# Binder edits against an IDEAL domain-containing protein

The target is an IDEAL domain-containing protein from Planococcaceae.

Target sequence: MHKFADISSAKHDELESRFYINEEEPFQLLEATGEMTADPENGAIIYRLSTGKKAVYVRFERKWNHALAVALQQDRLPSIVWGNQTIPLLQFHEELLRLLDSADQTETAFPAEERELFREAVAFRRRGQ

Starting binder sequence: MSELPIEVLRKESDNRLEIRVPKGYVPANFEEIMKELKERVREEVGDEEIRVEVEIPPESPYVIFSFYTPSGKEFAFSHELASRSQ

All structures and binding effects here are model predictions, and experiments might show something different.

## The third strand and the following loop

Problem: Binder Glu53 forms a salt bridge with target Lys11, and Ile56 lies against target His12, His66 and Val70. State how Glu53Ile/Ile56Asn alters the interaction.

Solution: The predicted interaction is diminished. The mutant docks differently, with Ile53 against target Arg76 and Asn56 hydrogen bonding to Asp75, His93, Glu94 and Arg125. Losing both a charge pair and a hydrophobic anchor probably undermines the original pose.

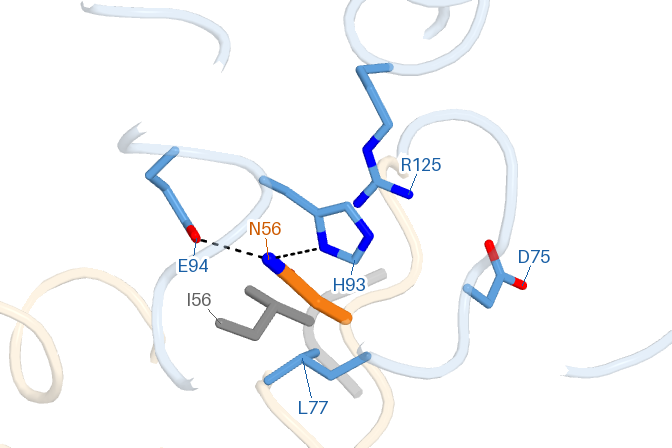
Ile56Asn near target Asp75, His93, Glu94 and Arg125, with the old binder overlaid on the new pose (old side chain gray, new orange, target blue). Only one of the repeated predictions is pictured each time, with dashes for its possible hydrogen bonds; some don't hold up in repeat predictions, and the text doesn't count them.

## The first helix and the preceding loop

Problem: Glu31, near the start of the binder's first helix, rests on target Phe124. How would Glu31Pro change the interaction?

Solution: It would strengthen it, the model predicts, and this mutant becomes the parent. Pro31 touches target Phe124 and Gln73, and binder Val26 gains a backbone hydrogen bond to Gln73. Proline suits a helix's first turn and may offer the aromatic ring a better nonpolar partner.

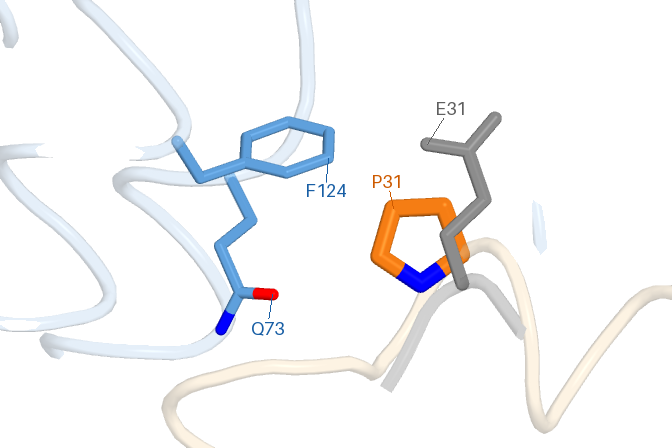
Glu31Pro with target Gln73 and Phe124.

Problem: Binder Lys23, in the loop, leans on target His66. Indicate whether Lys23Asn raises, lowers or preserves binding.

Solution: It lowers predicted binding. Asn23, probably too short, makes no lasting contact. The binder's Val26 bond to Gln73 and Glu53 contact with Lys11 also disappear.

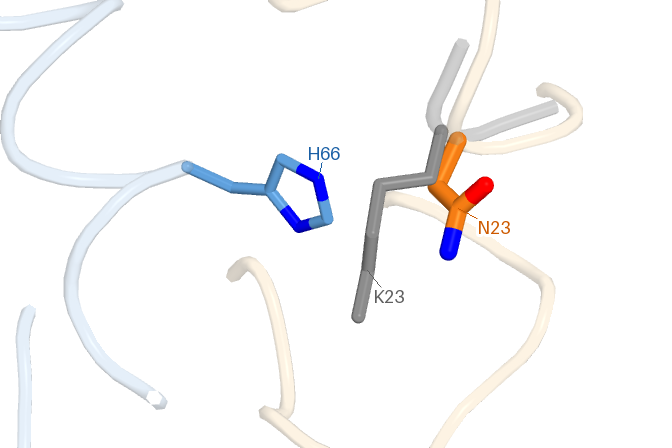
Lys23Asn with target His66.

Problem: Suppose Lys23Arg replaces that same binder lysine beside target His66. Would that be an upgrade?

Solution: No, a predicted downgrade. Arg23 touches His66 and adds a hydrogen bond to it, but binder Val26 again loses its bond to Gln73. The bulkier tip may displace the loop.

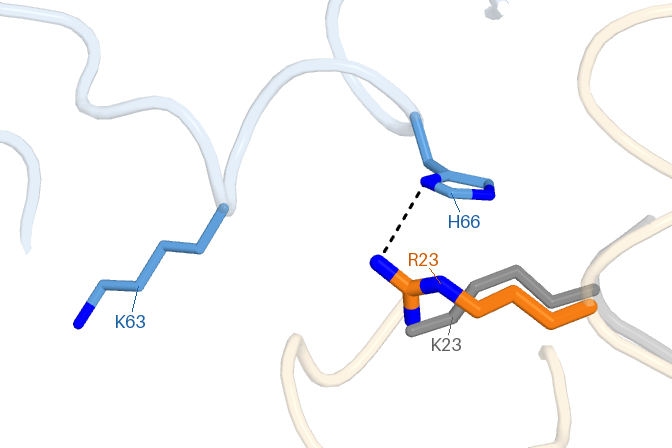
Lys23Arg with target Lys63 and His66.

## The binder's tail

Problem: Binder Arg84 has no persistent contact with the target. State how Arg84Ala alters the interaction.

Solution: It leaves the predicted interaction essentially unaltered, and the parent is retained. Ala84 makes no lasting contact either, so this position likely contributes little.

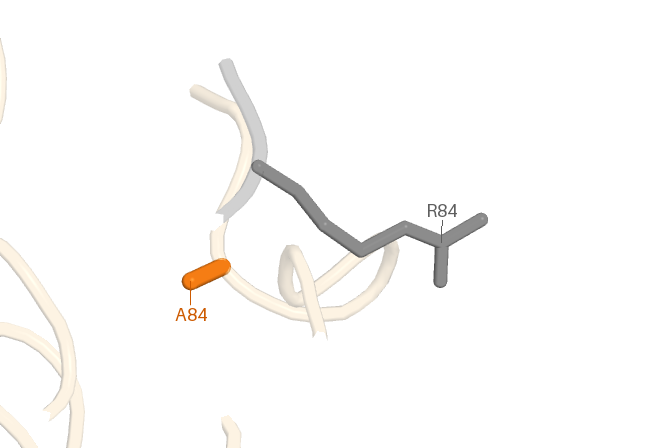
Arg84Ala, with the old binder overlaid on the new pose and no target residue close enough to draw.

## Loop, helix and strand around target Gln73 and His12

Problem: Binder Ala28, in the loop, touches target Glu120. Strand residue Val54 contacts target His12 and shares a backbone hydrogen bond with it. How would Ala28Gly/Val54Ala change the interaction?

Solution: It is predicted to strengthen it, and both edits enter the parent. Gly28 only grazes the target, while Ala54 keeps just the backbone bond. Binder Phe30 now reaches His12, Val26 switches its bond from Gln73 to His66, and Pro27 leaves His66 and Leu117 for Glu120. Smaller residues may let the loop and helix settle, though neither edit is tested alone.

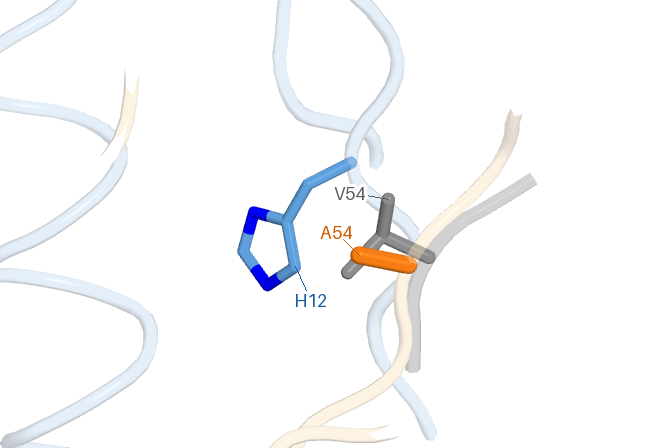
Val54Ala with target His12.

Problem: The backbone of binder Asn29 hydrogen bonds to target Gln73, while Phe75 has no lasting target contact. Indicate whether Asn29Lys/Phe75Tyr raises, lowers or preserves binding.

Solution: It lowers computed binding. Lys29 keeps the bond, Gly28 gains one to Gln73, and Tyr75 stays out of contact. However, binder Val26 and Pro27 lose their backbone bonds, and Pro27 leaves Glu120. The loop seems to rearrange, and either edit could be responsible.

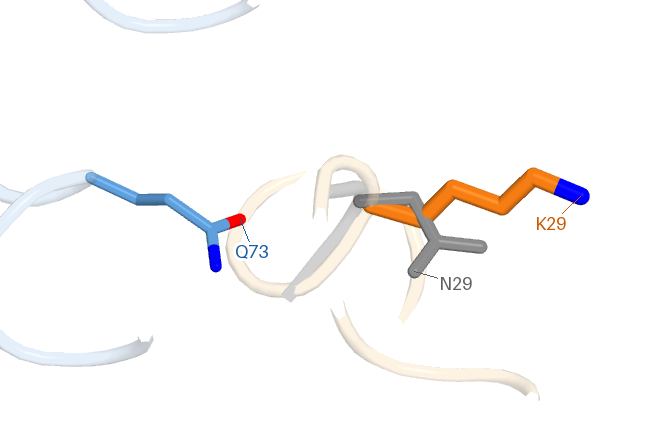
Asn29Lys with target Gln73.

Problem: Binder Phe30, in the first helix, sits against target His12 and Val70, its backbone bonded to Gln73. Would swapping in Phe30Leu be an upgrade?

Solution: No, the model predicts a downgrade. Leu30 retains only Val70. Binder Pro31 and Met34 gain contacts, but Lys23 leaves His66, and Val26 and Pro27 lose their backbone bonds. Leucine probably cannot fill the space the flat ring spans.

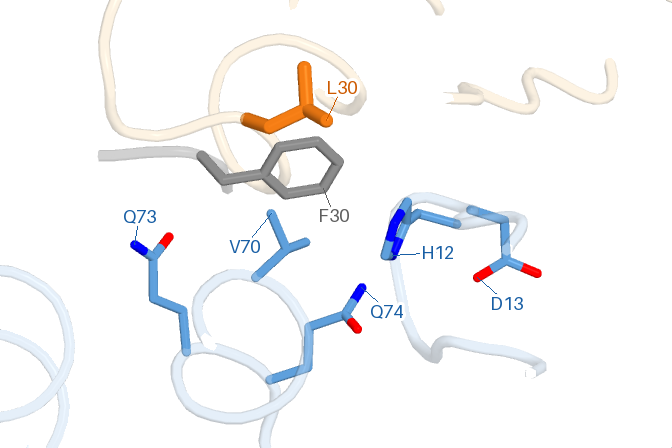
Phe30Leu with target His12, Asp13, Val70, Gln73 and Gln74.

Problem: Further along the helix, binder Lys38 forms a salt bridge with target Glu14. State how Lys38Arg alters the interaction.

Solution: The modelled interaction is diminished. Arg38 keeps both the packing and the salt bridge, so the contacts do not explain the loss.

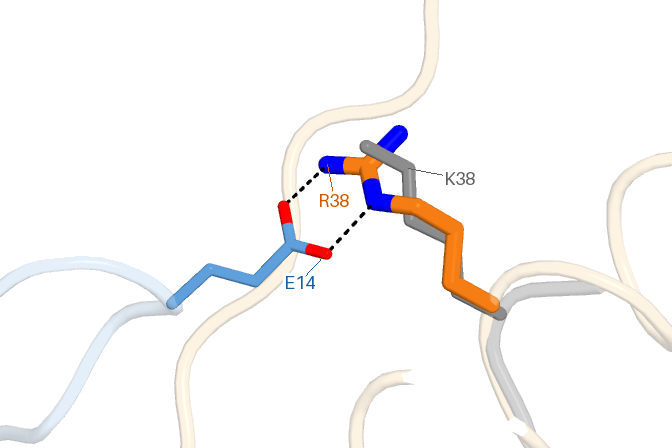
Lys38Arg with target Glu14.

Problem: Binder Val26 bonds through its backbone to target His66, and Phe30 contacts target His12, Val70 and Gln73. How would Val26Leu/Phe30Met change the interaction?

Solution: It would greatly weaken predicted binding. Leu26 merely brushes target Leu117, and Met30 keeps only Val70. Binder Asn29 loses Gln73, and Ile56 loses Val70. Removing the ring may again loosen the interface, although Leu26 could share the blame.

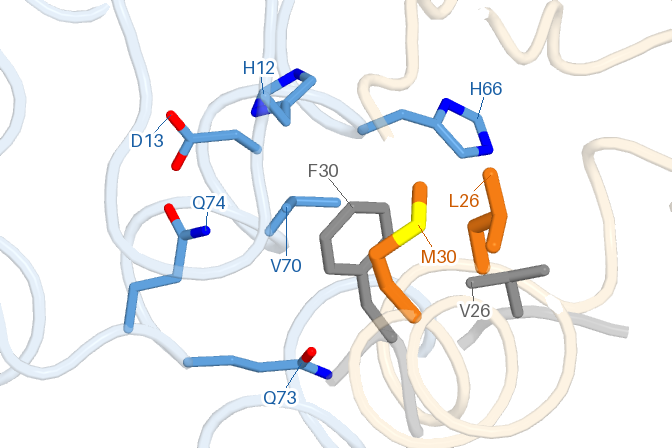
Val26Leu/Phe30Met with target His12, His66, Val70 and Gln73.

Problem: In the parent, strand residue Glu53 lies against target Lys11. Indicate whether Glu53Pro raises, lowers or preserves binding.

Solution: It sharply lowers predicted binding, and the model finds no reliable docking arrangement. Proline lacks a backbone NH and fits strands poorly, so it may disrupt the neighboring bond between binder Ala54 and target His12.

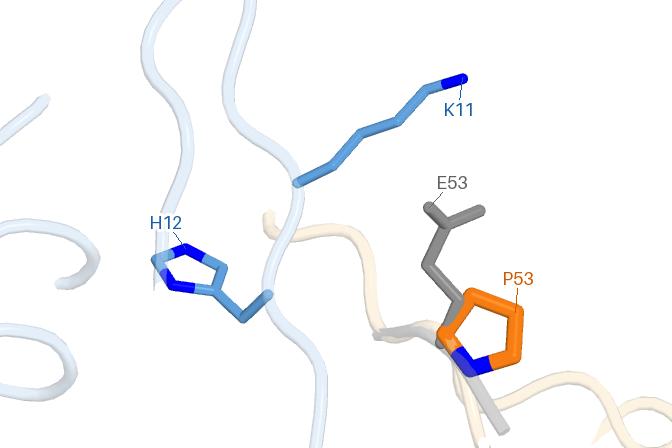
Glu53Pro with target Lys11 and His12.

Problem: Binder Val26 and Asn29 make backbone bonds to target His66 and Gln73, respectively. Suppose someone introduces Val26Pro/Asn29Lys. Is that an upgrade?

Solution: No, a large predicted downgrade. Both bonds vanish, and the new residues only skim target Glu120. Binder Pro27 moves from Glu120 to His66, while Glu32 and Glu55 lose target Phe124 and Lys11. Proline may distort the loop, but its effect cannot be separated from lysine's.

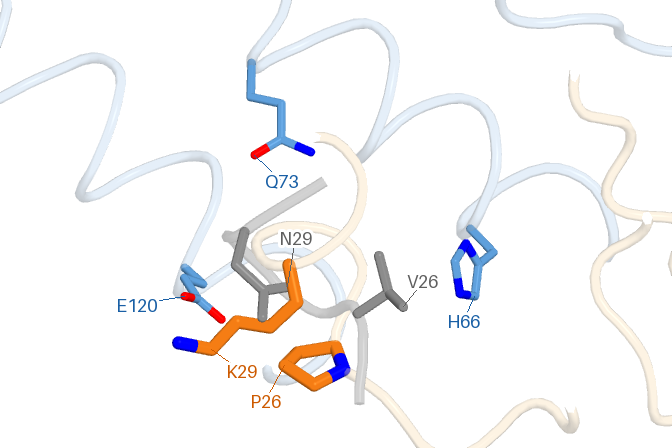
Val26Pro/Asn29Lys with target His66, Gln73 and Glu120.

Problem: Binder Pro31 nestles against target Gln73 and Phe124. State how Pro31Tyr alters the interaction.

Solution: The computed interaction is diminished. Tyr31 touches Gln73 and hydrogen bonds to Gln74 but leaves Phe124. Binder Val26 and Asn29 lose their backbone bonds, and Pro27 leaves Glu120. Compact, rigid proline probably holds the loop-helix junction better.

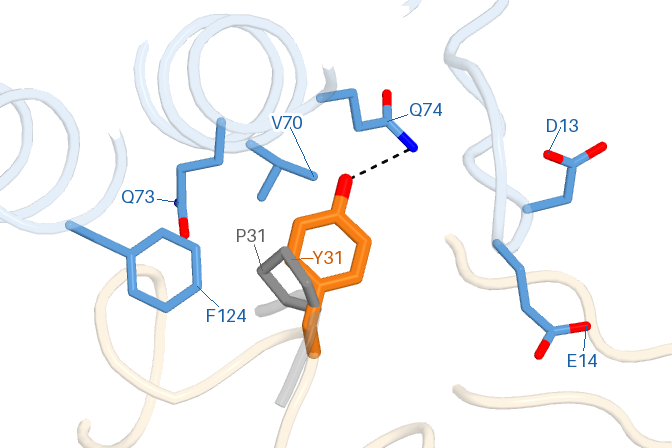
Pro31Tyr with target Gln73, Gln74 and Phe124.

Problem: Binder Tyr25 belongs to the loop but has no stable target contact. How would Tyr25Phe change the interaction?

Solution: It likely wouldn't change predicted binding, and the parent stays. Phe25 also makes no lasting contact, suggesting that the hydroxyl matters little.

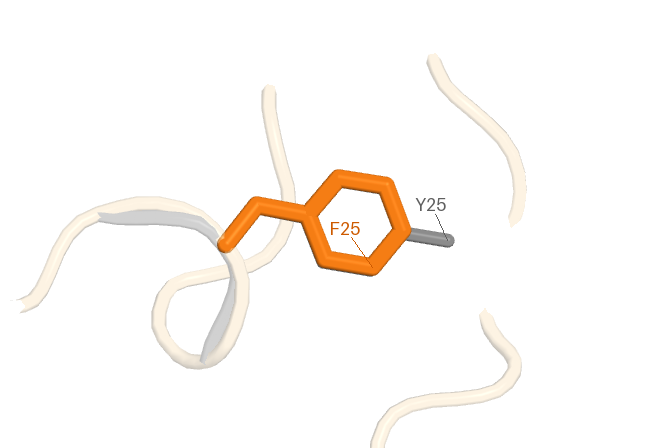
Tyr25Phe, with no target residue close enough to draw.

Problem: Binder Phe30 contacts target His12, Val70 and Gln73, while Ala54 pairs with the His12 backbone. Indicate whether Phe30Leu/Ala54Tyr raises, lowers or preserves binding.

Solution: It greatly lowers predicted binding. Leu30 again holds only Val70, and the loop loses bonds to His66 and Gln73. Tyr54 keeps its backbone bond and touches His12 and Val70. Since Phe30Leu alone costs less, tyrosine seems to add harm, perhaps through crowding.

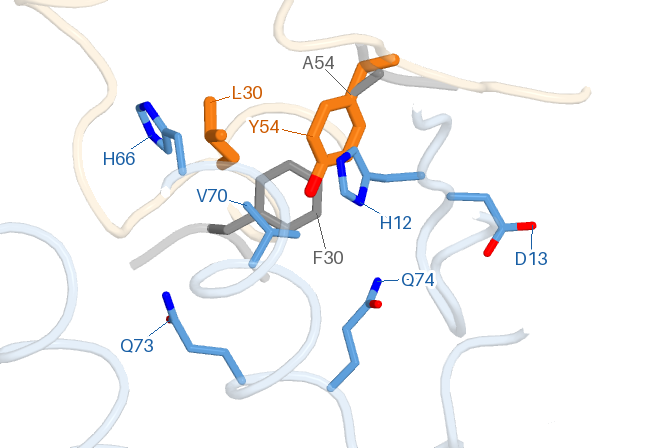
Phe30Leu/Ala54Tyr with target His12, His66, Val70 and Gln73.

Problem: Binder Val52, in the strand, touches target Glu14, and Phe30 spans target His12 and Val70. Would Phe30Gln/Val52Trp be an upgrade?

Solution: No, a steep predicted downgrade. The pose shifts, Gln30 has no lasting contact, and Trp52 lies against target Asp13 and Glu14. Binder Val26 and Pro27 lose their backbone bonds. Polar glutamine probably suits the Val70 surface poorly, though tryptophan's bulk may also contribute.

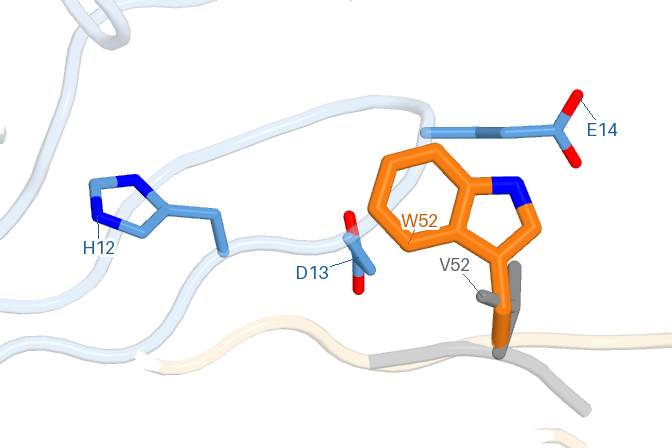
Val52Trp with target His12, Asp13 and Glu14.

## The whole interface

The best design carries Ala28Gly/Glu31Pro/Val54Ala. Its interface is confidently modelled, and it is predicted to bind far better than the starting binder.

Final binder sequence: MSELPIEVLRKESDNRLEIRVPKGYVPGNFPEIMKELKERVREEVGDEEIRVEAEIPPESPYVIFSFYTPSGKEFAFSHELASRSQ

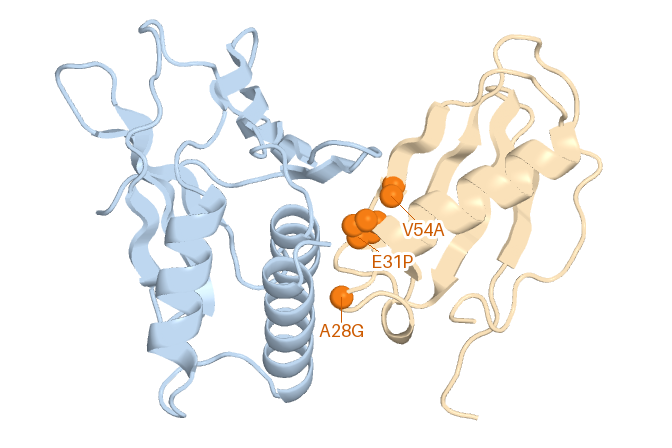
The final complex, with the target pale blue, the binder pale orange and the changed side chains as orange spheres.

The predictions favor a hydrophobic center, with the binder's aromatic Phe30 and aliphatic Ile56 against target His12 and Val70. Beside it, they favor proline at binder position 31, facing target Gln73 and Phe124, and small residues at 28 and 54, supported only as a pair. Backbone hydrogen bonds link the binder's Val26, Pro27 and Asn29 to target His66 and Gln73, and its Ala54 to target His12. At the edges, lysine is preferred to arginine at binder positions 23 and 38, facing target His66 and Glu14.

The predictions argue against removing the ring at binder position 30, placing proline at 53 or adding bulk at 31, and probably at 54. They also discourage trading the loop's backbone bonds for a new side-chain contact.